# Designing a minibinder for a Chitinophagaceae polymer-forming cytoskeletal protein

The target is a polymer-forming cytoskeletal protein from Chitinophagaceae.

Target sequence: MFFLKKSKSEPMLPAVQVVSGGFYFGIIRTISPIRIEGDFKGIIFCNNKVIIDRKATVSGDILCHEIVVGGLIDGNVICKNKCMLNEEATVNGVVRTALFENEPNSSVSGPVYVNKENTNINIDEYYELFNKKENLEKIKNEYFSLPQKLILIN

Starting binder sequence: DVDVIDIDEGGRYLHIIIPFTVKNEEQRQAALAKIRRALDALERLAAEPGNTESERNELELAIAFLEQIEEDVRNNKKPSGIFIFDRPRRRD

Modelled complex:
Amino acid sequence: MFFLKKSKSEPMLPAVQVVSGGFYFGIIRTISPIRIEGDFKGIIFCNNKVIIDRKATVSGDILCHEIVVGGLIDGNVICKNKCMLNEEATVNGVVRTALFENEPNSSVSGPVYVNKENTNINIDEYYELFNKKENLEKIKNEYFSLPQKLILIN
Amino acid sequence: DVDVIDIDEGGRYLHIIIPFTVKNEEQRQAALAKIRRALDALERLAAEPGNTESERNELELAIAFLEQIEEDVRNNKKPSGIFIFDRPRRRD
């Protein structure tokens, strides 16, 4: 299931793996590494590393510490530390990160903001704002039903 | 095949994973029964004393997610949802 080396300094939950096949939607909030191998619509709050496989598509926003993009993200990426785009990877949205690296034929359609102060982003605070009772109906409309354009980060 | 709704009350997380296909009325009723049992469990967790505001909101969101899935199953829509939270255990 999970293929990344585990850091010896961190307690680890089992890795989160969204397998290929089907279309999945919802919300992921975890301190474990995430590997997306299939299609996911929704929002990801990850206090760890996210890997988007070459054939995977994420429609929505991703907040994480580190990300390796092999496939397509139709949405925004907030990455505190390092955002790496592998060959031919695509992000249709904004990338905010402290360090940005990319391989040939990768692309970002929106702005890429590279700033060391992005390491100060508190993903848990973004999640708590997202997880407010007054936002419940908006969350249901954006993440619990058929695909819609996500606007949480913008 | 009727897929699994799993609520893990152990460790530090709450996992709700619903990858299922309903092929007939028997399977639909089985899925609705599983969803109802999950809702009952979440409602019991939400009613326990000592939940923080964040924990209450998280449980309310999980309940709303399952209610949407229940409605989709009742209306012959094909849900494939995933809902995962790592939450601190407050019982220990």

All structures and binding effects here are model predictions, and experiments might show something different.

## Q68T

Q: Gln68, in the binder's second helix, rests against the target's Phe144. What does Q68T do?

A: Predicted binding is greatly improved, and this variant becomes the working design. Thr68 keeps the Phe144 contact, while binder Ile69 reaches target Phe25 and binder Glu58 gains a backbone hydrogen bond with target Asn131. The shorter side chain may let the helix settle closer.

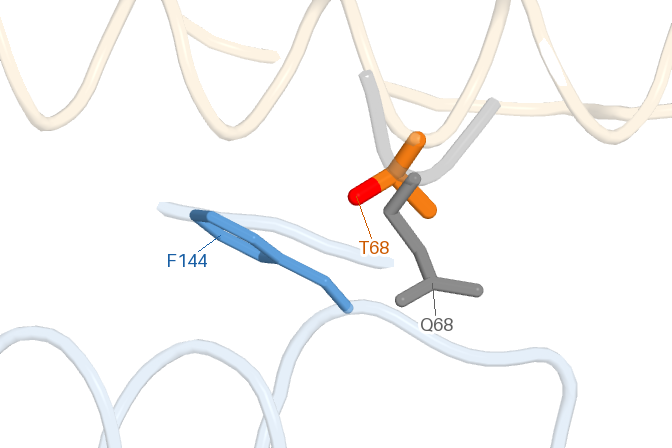
Q68T beside target Phe144, with the old side chain gray, the new one orange and target residues blue. These views use one predicted model apiece and draw its polar contacts as dashes; the text follows the consensus of the predictions, so the two can differ.

## E60A/A64G

Q: In the same helix, Glu60 forms a salt bridge with target Lys133, and Ala64 touches target Lys140. How does E60A/A64G fare?

A: It ranks far lower and is dropped. The salt bridge disappears, Ala60 only grazes target Leu136, and Gly64 hardly reaches Lys140. Lost contacts or glycine's tendency to loosen a helix could be responsible.

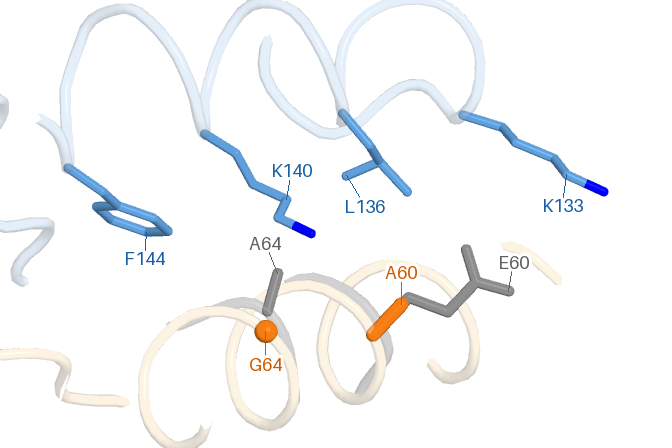
E60A/A64G with target Lys133, Leu136, Lys140 and Phe144.

## P19N

Q: Pro19, in the binder's second strand, lies against target Tyr24. What follows from P19N?

A: The modelled interface deteriorates sharply, so Pro19 stays. The binder can no longer be placed reliably, which leaves no contacts to explain the result.

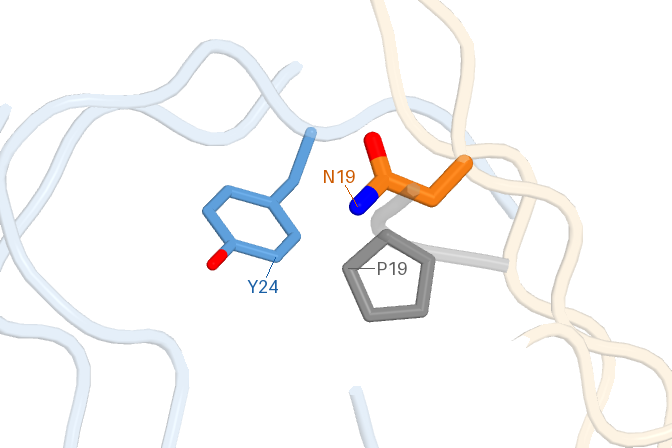
P19N near target Tyr24.

## F65W/S80D

Q: The binder's helical Phe65 contacts target Phe25 and Phe144, while Ser80, in its third strand, touches target Tyr24. What about F65W/S80D?

A: The pair is predicted to be strongly deleterious and is discarded. No dependable binding arrangement emerges. Tryptophan may crowd the aromatic patch, or aspartate may bring an unwelcome charge to the strand.

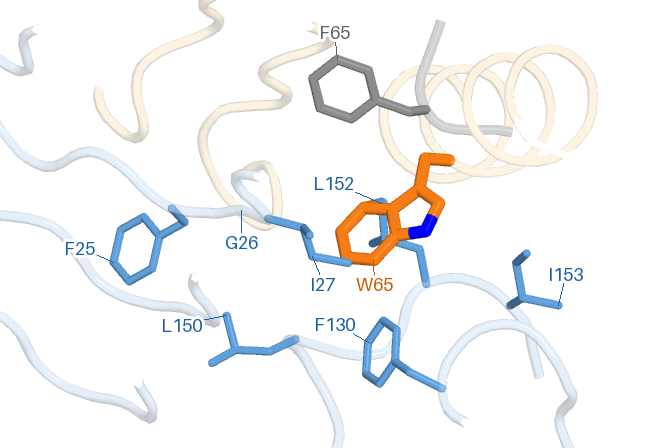
F65W among target residues including Phe25, Ile27 and Phe130.

## L14I/F85L

Q: Leu14, in the binder's second strand, has no consistent target partner. Phe85, in the third, meets target Arg29 and Tyr127. How does L14I/F85L compare?

A: It ranks higher and becomes the working design. Ile14 also has no regular partner, and Leu85 retains only Arg29. Binder Glu58 now lies against Tyr127 and forms a salt bridge with Arg29, though it loses its Asn131 bond and nears the target's like-charged Glu128. The binder's Glu60 salt bridge also goes. Leucine may make room for Glu58, but an effect of Ile14 on the fold is also possible.

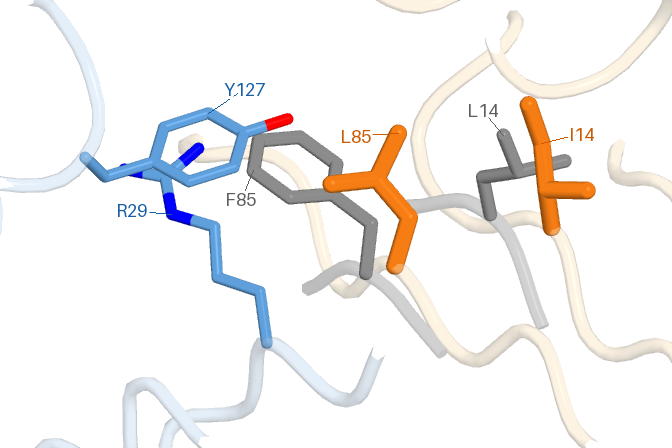
L14I/F85L with target Arg29 and Tyr127.

## N57Q/G81S

Q: Binder Asn57, in the second helix, touches target Asn131 and Lys133 and hydrogen-bonds to the backbone of Asn131. Gly81, in the third strand, brushes target Tyr24 and Phe25. What does N57Q/G81S bring?

A: Predicted binding is greatly reduced, and neither substitution is kept. The binder's placement becomes uncertain. Glutamine might overshoot the hydrogen bond, or serine might not fit where glycine does.

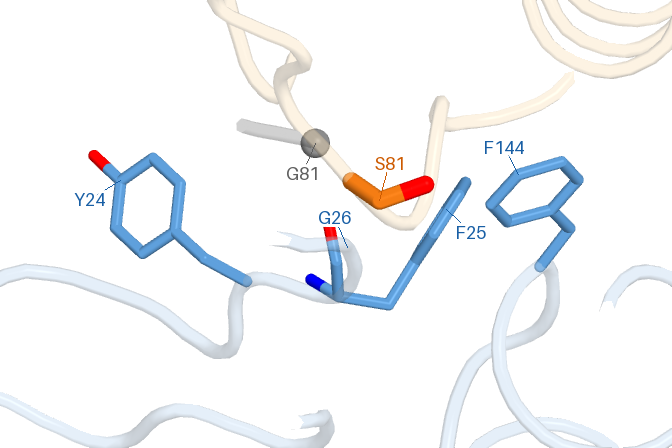
G81S, laid onto the earlier design's pose, with target Tyr24, Phe25, Gly26 and Phe144.

## I82S

Q: Binder Ile82, in the third strand, nestles against target Tyr24, Ile28 and Phe40, and its backbone pairs with target Phe25 and Ile27. What happens with I82S?

A: This variant ranks much lower, and isoleucine stays. Ser82 holds only the backbone bond to Phe25, and binder Ile69 and Ser80 lose their contacts with that residue. The branched hydrophobic side chain probably anchors the strand pairing, which a small polar one cannot do.

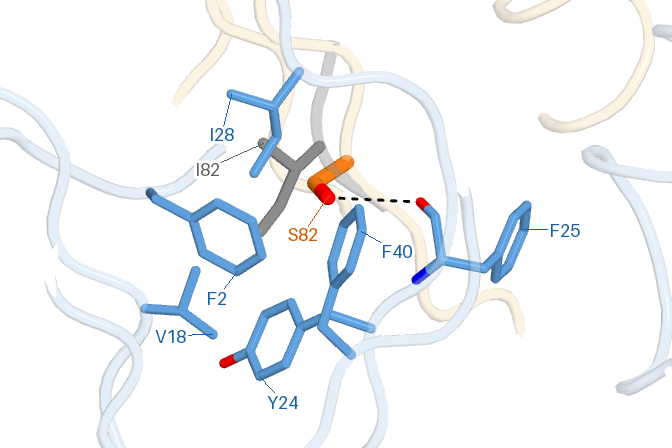
I82S with target residues including Tyr24, Phe25, Ile28 and Phe40.

## E58F/A64G

Q: In the binder's second helix, Glu58 bridges to target Arg29 and hydrogen-bonds to Tyr127, close to Glu128. Ala64 touches target Lys140. What comes of E58F/A64G?

A: The modelled interface deteriorates badly, and the working design stands. No trustworthy pose is found. Phenylalanine cannot make glutamate's polar bonds, but Gly64 also appears in an earlier losing pair, so the cause is unresolved.

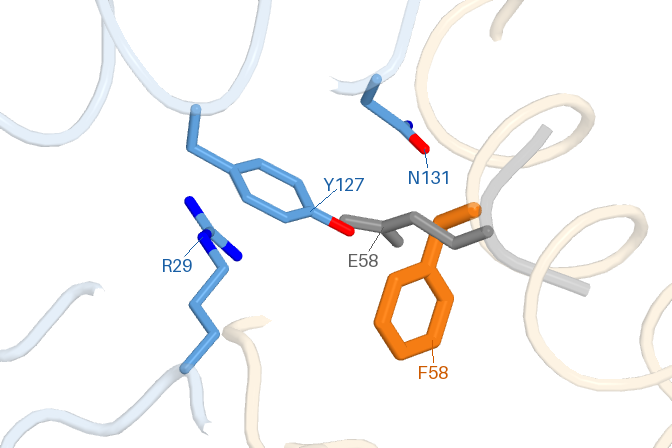
E58F with target Arg29, Tyr127 and Asn131.

## P19N/S80Q

Q: Binder Pro19 now only skims target Tyr24, while Ser80 hydrogen-bonds to the backbone of target Phe23 and Phe25. How does P19N/S80Q do?

A: The pair is predicted to be beneficial and is carried forward. Asn19 settles against Tyr24, and Gln80 keeps both bonds while reaching target Leu146. Binder Glu60 regains its salt bridge with Lys133, and Ser54 gains a bond to target Asn131. P19N fared badly alone in an earlier design, so its effect seems to depend on context, perhaps Gln80 or the intervening L14I/F85L.

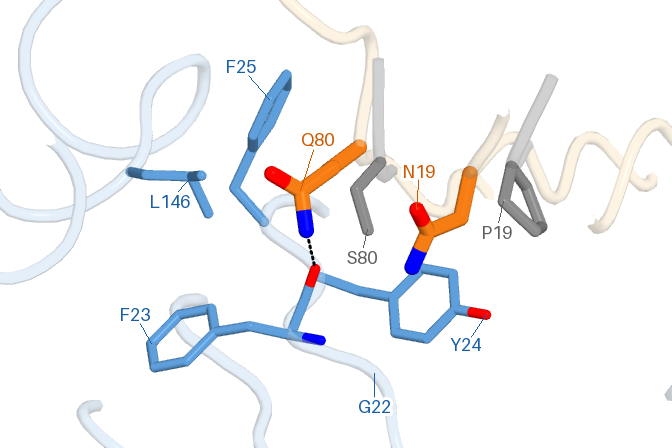
P19N/S80Q with target residues including Phe23, Tyr24, Phe25 and Leu146.

## L61M/F83H

Q: The binder's helical Leu61 contacts target Ile27, Ile139 and Phe144, and Phe83 in the third strand also leans on Ile27. What is the effect of L61M/F83H?

A: Predicted binding is sharply reduced, so both are set aside. Met61 leaves Ile27 and Phe144, touching target Tyr127, Phe130, Leu136 and Ile139. His83 stays on Ile27, and binder Glu60 loses its salt bridge. Either methionine's shift or histidine's polarity could weaken the hydrophobic cover over Ile27.

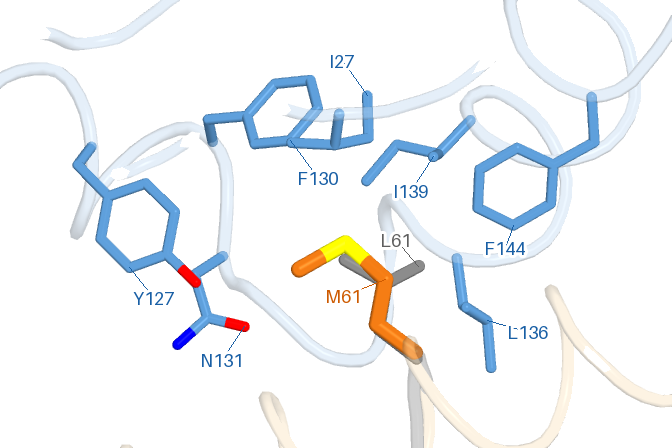
L61M with target residues including Ile27, Tyr127, Phe130, Leu136 and Ile139.

## E58N

Q: Binder Glu58 still pairs with target Arg29 and bonds to Tyr127, with Glu128 nearby. What does E58N change?

A: The modelled interface improves, giving a new working design. Asn58 gives up the salt bridge but hydrogen-bonds to both Tyr127 and Asn131 of the target. Binder Asp86 gains a bond to the backbone of target Ile31, while Ser54 lets go of Asn131 and Asn57 of Lys133. A neutral amide probably suits this spot because it keeps polar bonds without repelling Glu128.

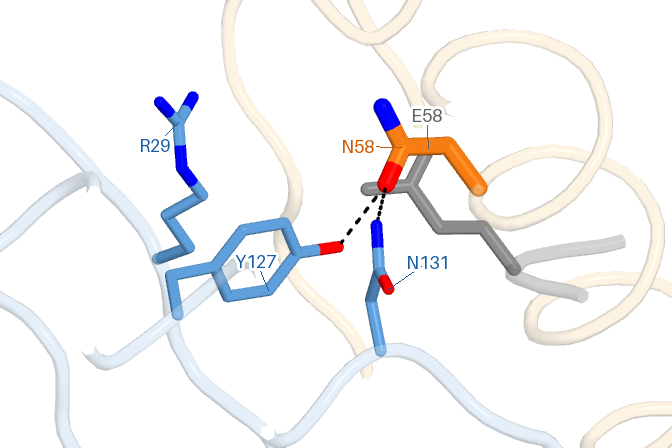
E58N with target Arg29, Tyr127 and Asn131.

## F65S

Q: Binder Phe65 sits against target Phe25. How does the helix respond to F65S?

A: The substitution is predicted to be highly deleterious and is not adopted. The model cannot settle on a bound position. Serine likely leaves a gap where the aromatic rings meet.

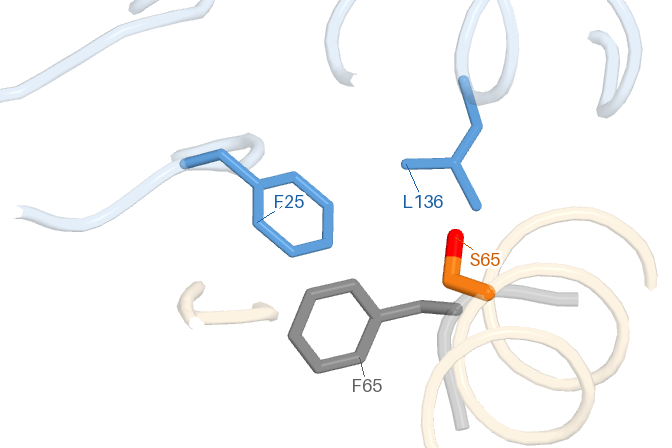
F65S, laid onto the earlier design's pose, with target Phe25 and Leu136.

## R12E/S54T

Q: Arg12, in a binder loop, has no lasting target contact, and the helical Ser54 hydrogen-bonds to target Glu128. Where does R12E/S54T rank?

A: It ranks far lower and is left behind. The binder shifts, Glu12 finds no stable partner, and Thr54 only brushes Glu128 and Asn131. Binder Asn19 gains a bond to Tyr24, but Ile17 loses that residue and Gln80 its bond to Phe23. Threonine's extra methyl or the charge reversal could drive the movement.

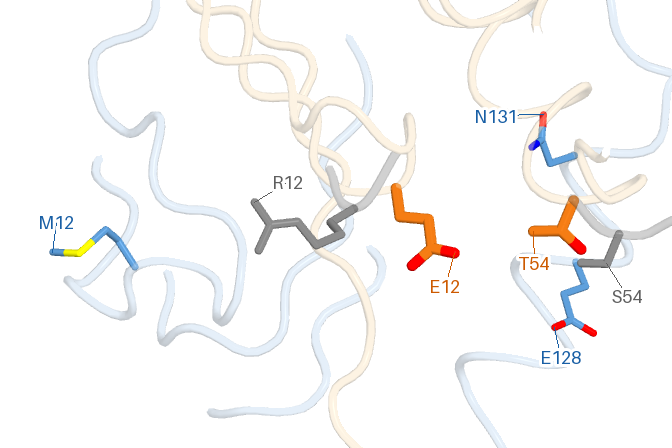
R12E/S54T with target Met12, Glu128 and Asn131.

## Y13R/H15K

Q: In the binder's second strand, Tyr13 grazes target Lys6 and His15 rests on target Leu4. What does Y13R/H15K do?

A: Predicted binding is much reduced, and the working design is retained. Neither new residue holds a contact, and binder Gln80 and Asp86 lose their bonds to target Phe23 and Ile31. Flexible positive side chains may be a poor match for this lysine-bearing, partly hydrophobic stretch.

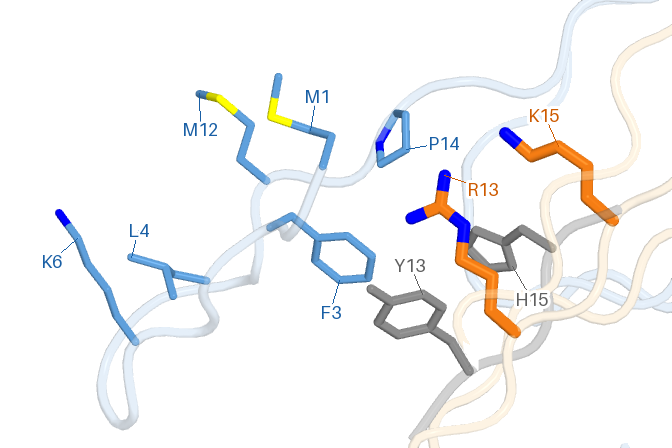
Y13R/H15K with target residues including Phe3, Leu4 and Lys6.

## E60Y/D72A

Q: In the binder's second helix, Glu60 now scarcely reaches target Lys133, and Asp72 has no regular partner. What results from E60Y/D72A?

A: The modelled interface deteriorates greatly, and the pair is rejected. Tyr60 lightly touches Lys133 and Leu136, Ala72 meets target Leu146, and binder Ala64, Thr68 and Gln80 add contacts. Binder Ile17 loses Tyr24, and Asp86 its bond to Ile31. These mixed changes do not clearly explain so large a drop.

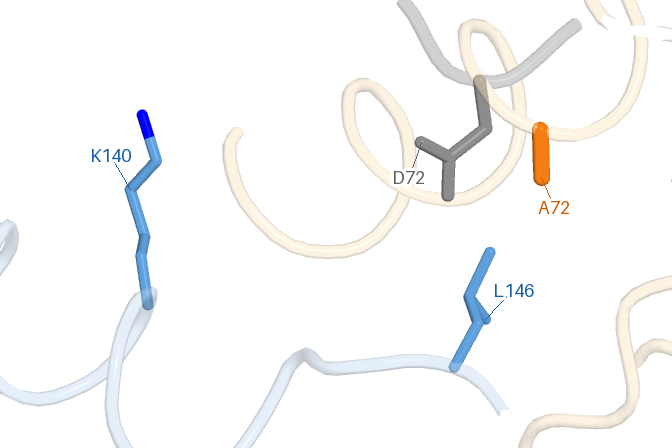
D72A with target Lys140 and Leu146.

## The final design

The best design combines Q68T, L14I/F85L, P19N/S80Q and E58N. It ranks far higher than the start, and its interface is predicted with confidence.

Final binder sequence: DVDVIDIDEGGRYIHIIINFTVKNEEQRQAALAKIRRALDALERLAAEPGNTESERNNLELAIAFLETIEEDVRNNKKPQGIFILDRPRRRD

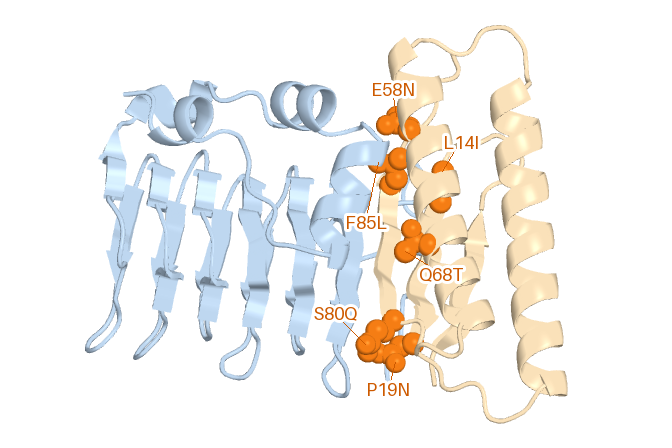
The final complex, with the target pale blue, the binder pale orange and side chains that differ from the start as orange spheres.

## What this target wants

The predictions favor a binder strand, Gln80 to Asp86, whose backbone pairs with target Phe25, Ile27 and Arg29. Along it, hydrophobic Ile82 and Ile84 cover target Tyr24, Ile28, Phe40 and Val16, while polar Gln80 and Asp86 add hydrogen bonds at the ends. Next to it, binder His15, Ile17 and Asn19 meet target Leu4, Phe2 and Tyr24.

Binder Leu61 and Phe83 supply hydrophobic cover for target Ile27, as Phe65 and Ile69 do for Phe25. Near target Tyr127, Glu128 and Asn131, the models favor small, neutral hydrogen-bonding residues, as in Ser54 and Asn58. They also prefer threonine to glutamine at binder position 68.

The predictions argue most directly against serine in place of Ile82 or Phe65. Glycine at binder position 64, positive charges at 13 and 15, and replacements for Glu60 also warrant caution, although these appear only in pairs. Asn19 is favored only in context, so each substitution is best judged in the design that will carry it.